# Editing a nanobody against DndE

The target is the DNA sulfur modification protein DndE from Halomonas.

Target sequence: MLTDRKFSLTKKTEDRLKRAKQASGQSINQLANENFFLSLEKNFKVRLENLERPTMGTIKLDKSTWLGECQVVVEVALKNLYPSASPDEAAILWALHVESGI

Starting nanobody, numbered sequentially along the chain: QVKLEESGGGLVQAGGSLRLSCAASGSISRIYEMGWFRQAPGKEREFVADISIGSGFPYYADSVKGRFTIYRDNYKNTVYLQMNSLKPEDTAVYYCNAKAYDSSYAYWGQGTQVTVSS

Folding the sequences together gives this model.
Amino acid sequence: MLTDRKFSLTKKTEDRLKRAKQASGQSINQLANENFFLSLEKNFKVRLENLERPTMGTIKLDKSTWLGECQVVVEVALKNLYPSASPDEAAILWALHVESGI
Amino acid sequence: QVKLEESGGGLVQAGGSLRLSCAASGSISRIYEMGWFRQAPGKEREFVADISIGSGFPYYADSVKGRFTIYRDNYKNTVYLQMNSLKPEDTAVYYCNAKAYDSSYAYWGQGTQVTVSS
């Protein structure tokens, strides 16, 4: 479901999570995972027809590095929420989910 | 559903300061982010600053970093934009914006005019 290419958070999320990392000592990918799951708890959802591409951040990692042990659960969640999303759209949607959790 | 009410705009000389306020009312429990955009005549609307309701982390456009400060009042669900060292190029209508978890909506205020004279 998610792209096999490297992908990033939104620029805004990246900047915010760098500050959170300084305060908590957690890695950016740990913080990203926590905020992704918070977005699911809050029932966050994007309408694909209204999807605008945000400014993306500069930290690009593959899905195994971003997601670690959460990869299967995250990919299943994105597939259930957005069954028609392309792999590249899914990466943008993931970034927007993380952003909503912060 | 959600209503945003802006205030605090006006006319100020270059180098001066203004504080904008945006009060949210209605079904506000679903709002996760509030902020400001601005639009000068003949230009596209541009992002200024926003703040996460949960974390309180602000985010700024490069053009306003160091001059503008966004913060919120936890008591009244109100977001403020303190604008210092104002320049004529900051002249615009400033719009409050709120994002909700359903993402079907971006809520917008009516706008408040800020005019910075040289």

Every structure and binding effect here is predicted by computation, and none has been measured.

## Round 1: S103->D

S103->D is likely a setback. In CDR3, the serine only grazes target F44, K45 and V46, whereas the aspartate rests against target R47 and hydrogen-bonds to it through the backbone. Over in CDR2, however, S55 loses its hydrogen bonds to target I102, which may outweigh that gain. The starting design remains the reference, our best so far.

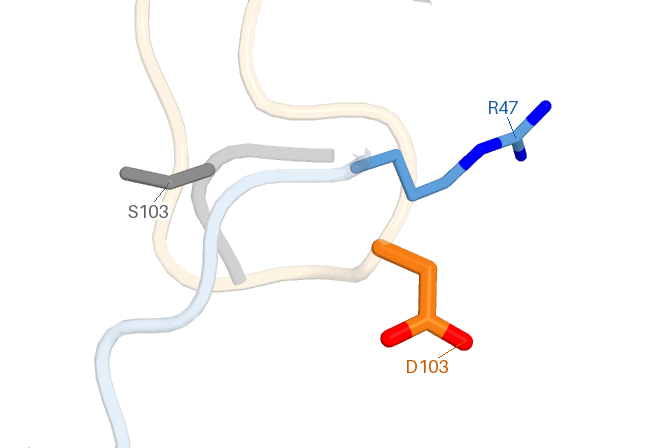
S103->D beside target R47, with the old binder laid onto the new pose, the old side chain gray, the new one orange and the target blue. Only one of the repeated predictions is pictured each time, with dashes for its possible hydrogen bonds; a bond that most other predictions lack is treated as absent in the text.

## Round 2: I51->F/Y101->F

The predicted outcome of I51->F/Y101->F is a large loss of binding. Binder I51 hardly reaches target R16, but Y101 in CDR3 lies against target K42, F44 and S100 and pairs backbones with K45. The variant cannot be placed reliably, so we cannot tell whether the added bulk or the missing hydroxyl matters.

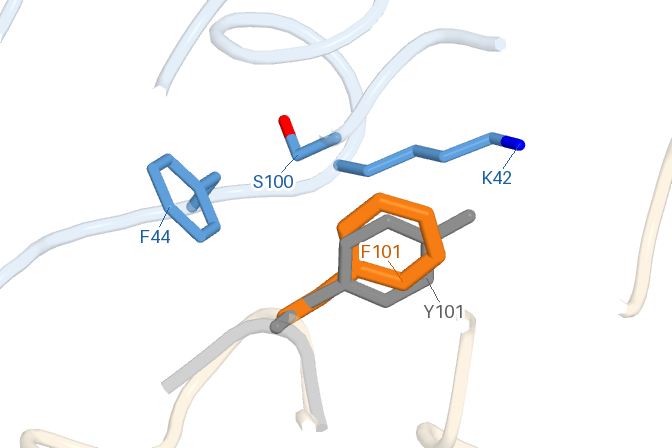
Y101->F with target K42, F44 and S100.

## Round 3: S52->T/F57->Y

Between the reference and the S52->T/F57->Y variant, neither is predicted to bind better. In CDR2, T52 trades serine's hydrogen bond to the target I102 backbone for packing against R16 and I102. Y57 keeps phenylalanine's contacts and adds target I102, while binder S55 loses its backbone pairing. The changes may cancel, and neither edit is kept.

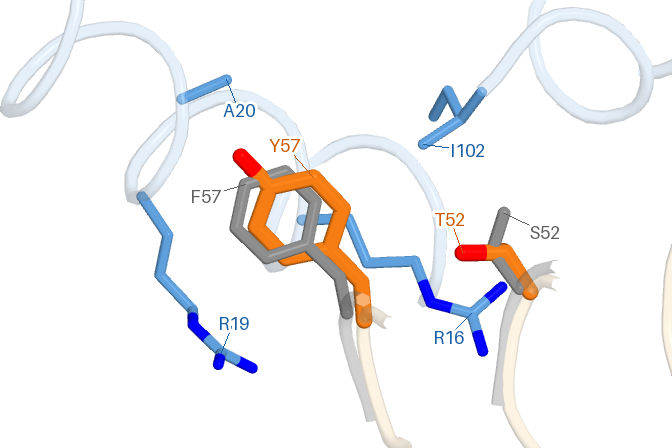
S52->T/F57->Y with target R16, R19, A20 and I102.

## Round 4: G54->R/F57->Y

The G54->R/F57->Y form is predicted to perform better than the reference. Where glycine merely brushes target I102, arginine reaches out from CDR2 to lie against target L38 and hydrogen-bond to N35 and the G101 backbone. Y57 preserves the contacts with target R16, R19 and A20, and binder P58 adds packing against R19. Arginine's reach looks the likelier cause, though it is not tested alone. Both edits enter the reference.

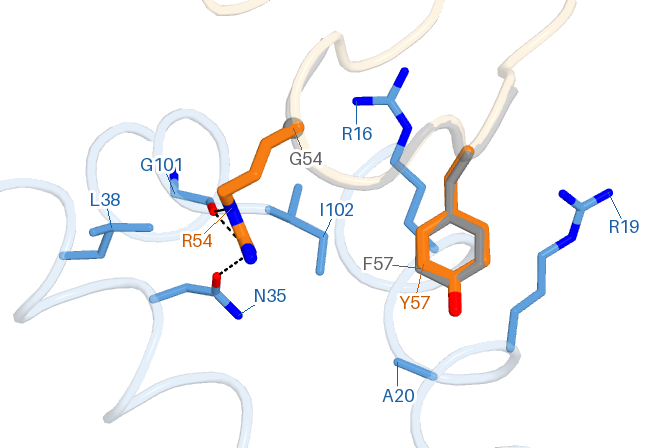
G54->R/F57->Y with target R16, R19, A20, N35, L38 and G101.

## Round 5: Y59->L/Y105->M

Y59->L/Y105->M is likely a major setback. In CDR2, Y59 covers target K12 and D15; leucine shifts to K12 and R16. Binder Y57 loses its hold on R16, and D50 its packing against K12. That disruption seems to outweigh new CDR3 contacts, including a salt bridge from K99 to target E99 and packing of the previously unengaged position 105 against target N50.

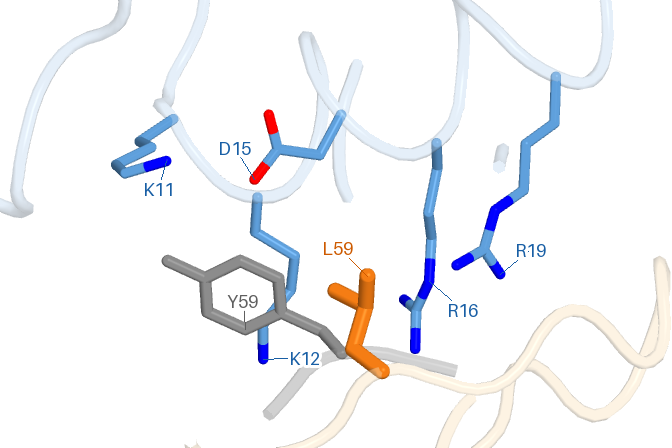
Y59->L with target K12, D15 and R16.

## Round 6: S55->L

For S55->L, the computed outcome is a gain in binding. This CDR2 serine touches target I102 and hydrogen-bonds to its backbone; leucine keeps the packing and makes a backbone-to-backbone bond. Binder S52 and Y57 also settle against I102, although S52 loses its hydrogen bond there and P58 its packing against target R19. A nonpolar neighbour plausibly suits the target's terminal isoleucine. The edit joins the reference.

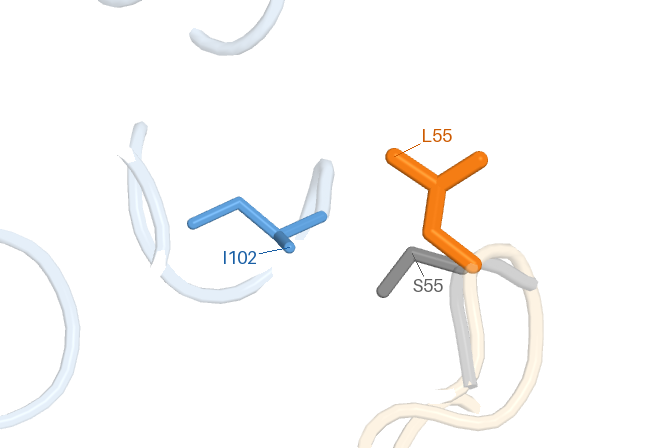
S55->L beside target I102.

## Round 7: S52->N/Y57->W

Of the reference and the S52->N/Y57->W variant, the better predicted binder is the reference, by far. Asparagine adds a hydrogen bond to the target I102 backbone, but tryptophan gives up tyrosine's packing against target R19. Binder P58 and L55 lose their backbone bonds, and R54 leaves target L38. Despite new contacts elsewhere, the larger side chains may unsettle CDR2.

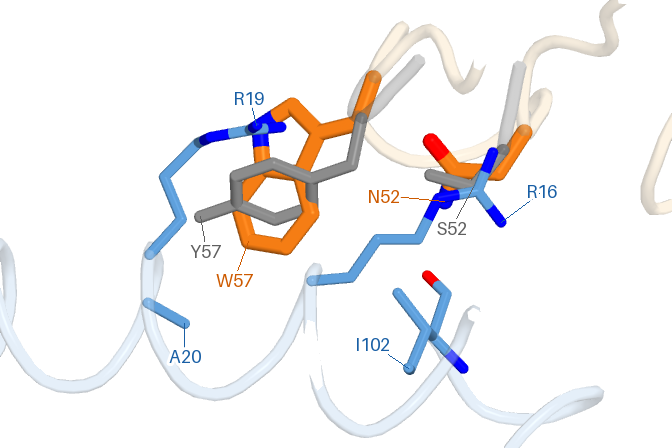
S52->N/Y57->W with target R16, R19, A20 and I102.

## Round 8: Y57->I/Y59->I

The Y57->I/Y59->I form is expected to perform far worse than the reference. I57 retains target R16, R19 and A20 but loses I102, while I59 keeps target K12 and D15 and adds R16. These modest shifts do not explain so large a drop; perhaps branched side chains fit less well than flat rings.

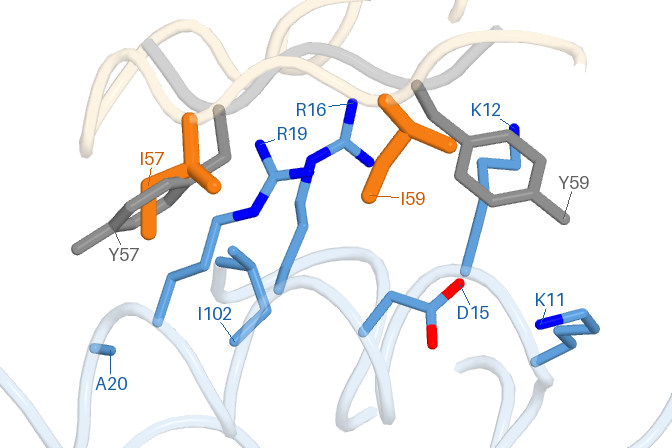
Y57->I/Y59->I with target K12, D15, R16, R19, A20 and I102.

## Round 9: L55->Y/S104->P

L55->Y/S104->P is likely a step back. Tyrosine still touches target I102 but lacks leucine's backbone bond, and binder R54 loses its bond to target N35. In CDR3, proline meets target F44 where serine meets V46. The lost hydrogen bonds may account for the result, but either edit could be responsible.

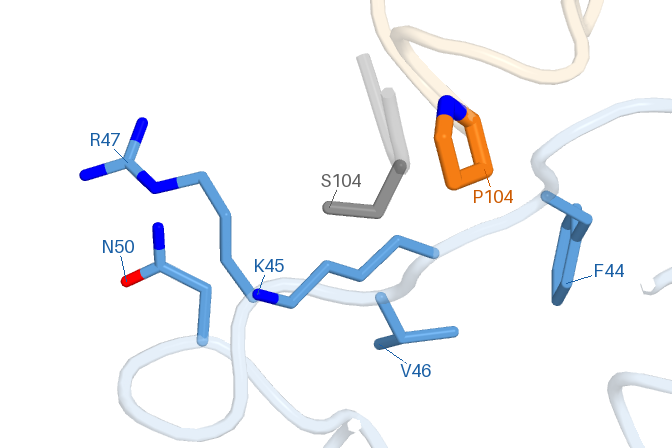
S104->P with target F44, K45, V46, R47 and N50.

## Round 10: Y32->E

The modelled outcome of Y32->E is a severe loss of binding. This CDR1 tyrosine sits against target F44 and S100, and with glutamate no dependable complex emerges. Since the edit stands alone, the position clearly matters, probably because a carboxylate cannot replace a ring against phenylalanine.

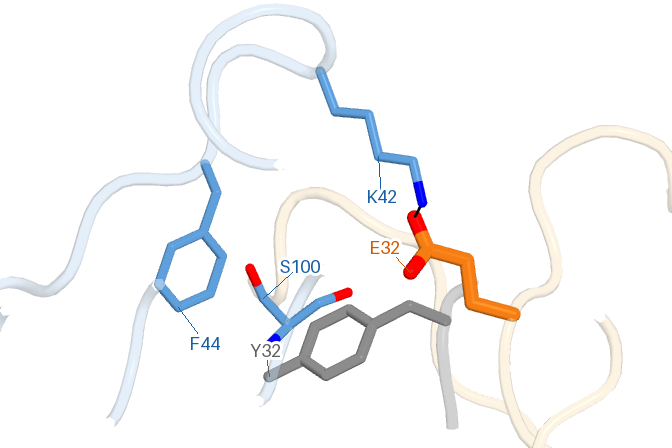
Y32->E with target K42, F44 and S100.

## Round 11: Y32->N/K99->D

Between the reference and Y32->N/K99->D, the reference is predicted to be much the better binder. K99 in CDR3 lies near target K12, so an acid could in principle relieve repulsion. But the ring against target F44 and S100 is again removed, and the binding geometry becomes uncertain. That removal may suffice, leaving the charge reversal's own effect unknown.

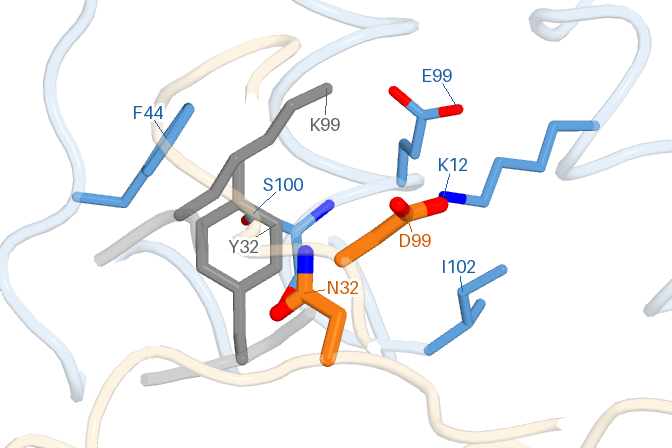
Y32->N/K99->D with target K12, F44, E99 and S100.

## Round 12: Y59->E

The Y59->E form is predicted to fare much worse than the reference. Glutamate gains a salt bridge to target R19, but abandons tyrosine's packing against K12 and D15 and puts negative charge beside that aspartate. Binder D50 also stops packing against K12. Repulsion and lost packing together appear to cost more than the bridge returns.

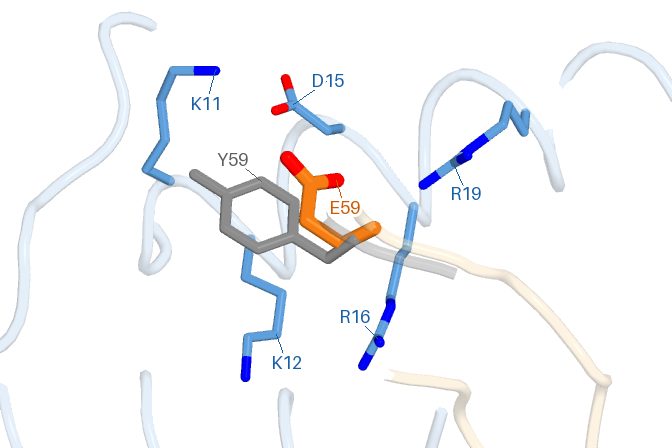
Y59->E with target K12, D15 and R19.

## Round 13: Y57->W/Y59->F

Y57->W/Y59->F is likely a serious setback. The two tyrosines cover the target helix from K12 to A20, and their replacements yield no trustworthy placement. Aromatic character alone seems insufficient. Tryptophan also features in round 7, but neither round separates it from its companion edit.

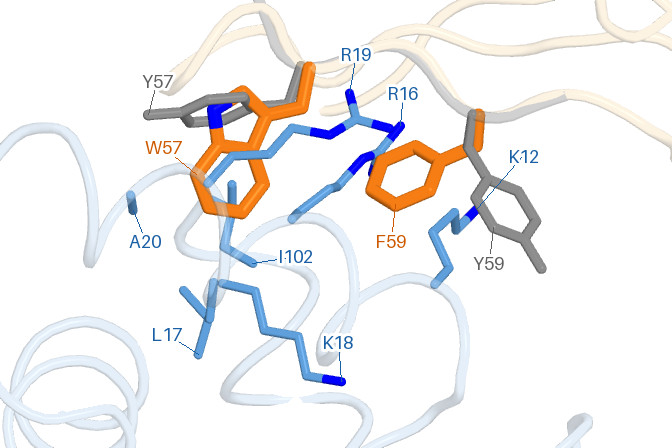
Y57->W/Y59->F laid onto the earlier design's pose, with target K12, R16, R19, A20 and I102.

## Round 14: D50->N/R54->Y

The expected outcome of D50->N/R54->Y is a steep loss of binding. In CDR2, D50 forms salt bridges with target K12 and R16, which a neutral amide cannot do, and R54 engages target N35, L38 and G101. The variant has no convincing docked arrangement, and either change could explain that.

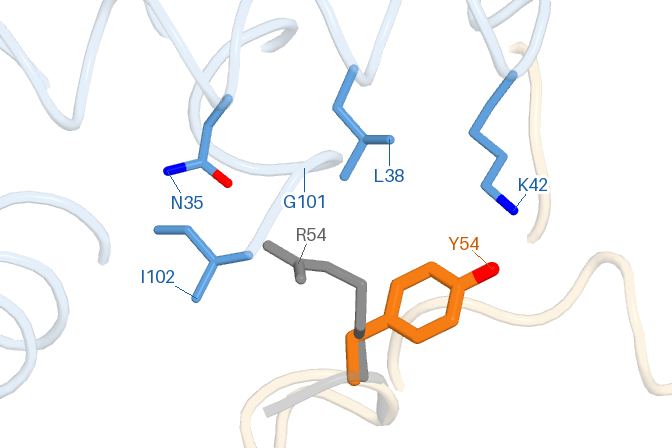
R54->Y laid onto the earlier design's pose, with target N35, L38 and G101.

## Round 15: E33->R/Y57->A

Of the reference and E33->R/Y57->A, the predictions strongly favor the reference. E33 in CDR1 bridges to target K12 and R16 despite lying near target E99. Arginine would face those two bases with like charge, while alanine removes the ring covering R16, R19, A20 and I102. Both are plausible costs, though the variant's pose is too uncertain to confirm either.

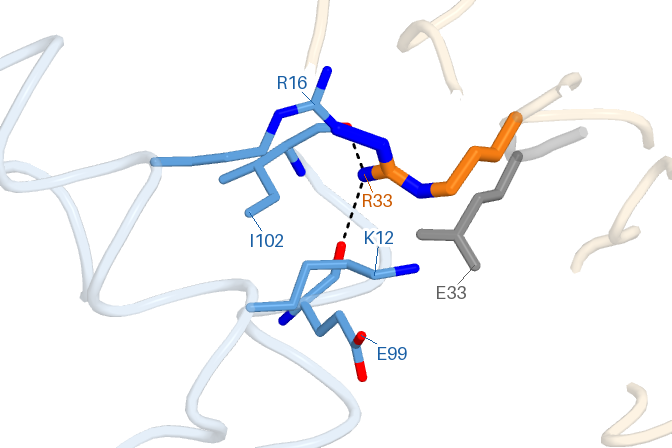
E33->R with target K12, R16, E99 and I102.

## Round 16: I51->E/Y59->E

The I51->E/Y59->E form is computed to perform far worse than the reference. Binder position 51 only skims target R16 before and after. E59 again bridges to target R19, but leaves K12 and lies against R16 and the like-charged D15. Binder R54, L55 and Y57 each lose a contact, despite gains nearby. Given round 12, Y59->E alone could account for the drop.

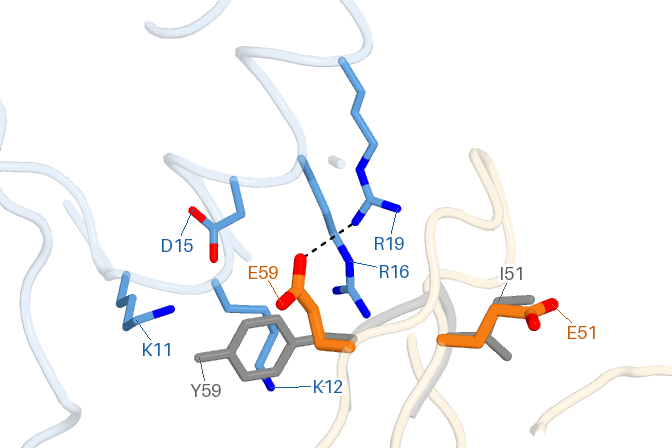
I51->E/Y59->E with target K12, D15, R16 and R19.

## The design with G54->R/S55->L/F57->Y

The best design carries G54->R/S55->L/F57->Y, from rounds 4 and 6. It is predicted to bind far better than the start, with a confidently modelled interface.

Final sequence: QVKLEESGGGLVQAGGSLRLSCAASGSISRIYEMGWFRQAPGKEREFVADISIRLGYPYYADSVKGRFTIYRDNYKNTVYLQMNSLKPEDTAVYYCNAKAYDSSYAYWGQGTQVTVSS

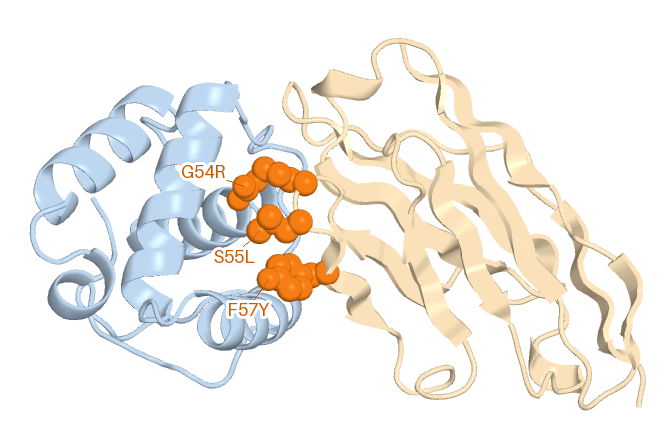
The whole final complex, with the target pale blue, the binder pale orange and the side chains changed by G54->R/S55->L/F57->Y as orange spheres.

The predictions favor a binder whose CDR2 gathers around the target's C-terminal end. That means a long hydrogen-bond donor, arginine, at 54 to reach target N35 and G101, and leucine at 55 against target I102, with a small residue at 52. Along the target's K12 to A20 helix, they favor tyrosines at binder 57 and 59, although phenylalanine may serve at 57. Binder acids E33 and D50 pair with target K12 and R16, while the rings of binder Y32 and Y101 cover target F44 and S100.

The clearest things to avoid are glutamate at binder 32 or 59 and, less severely, aspartate at 103. Paired edits also argue, less directly, against removing the acids at 33 and 50, or putting tryptophan or an aliphatic residue at 57. In these models, a new salt bridge does not compensate for disturbing the packing around the tyrosines.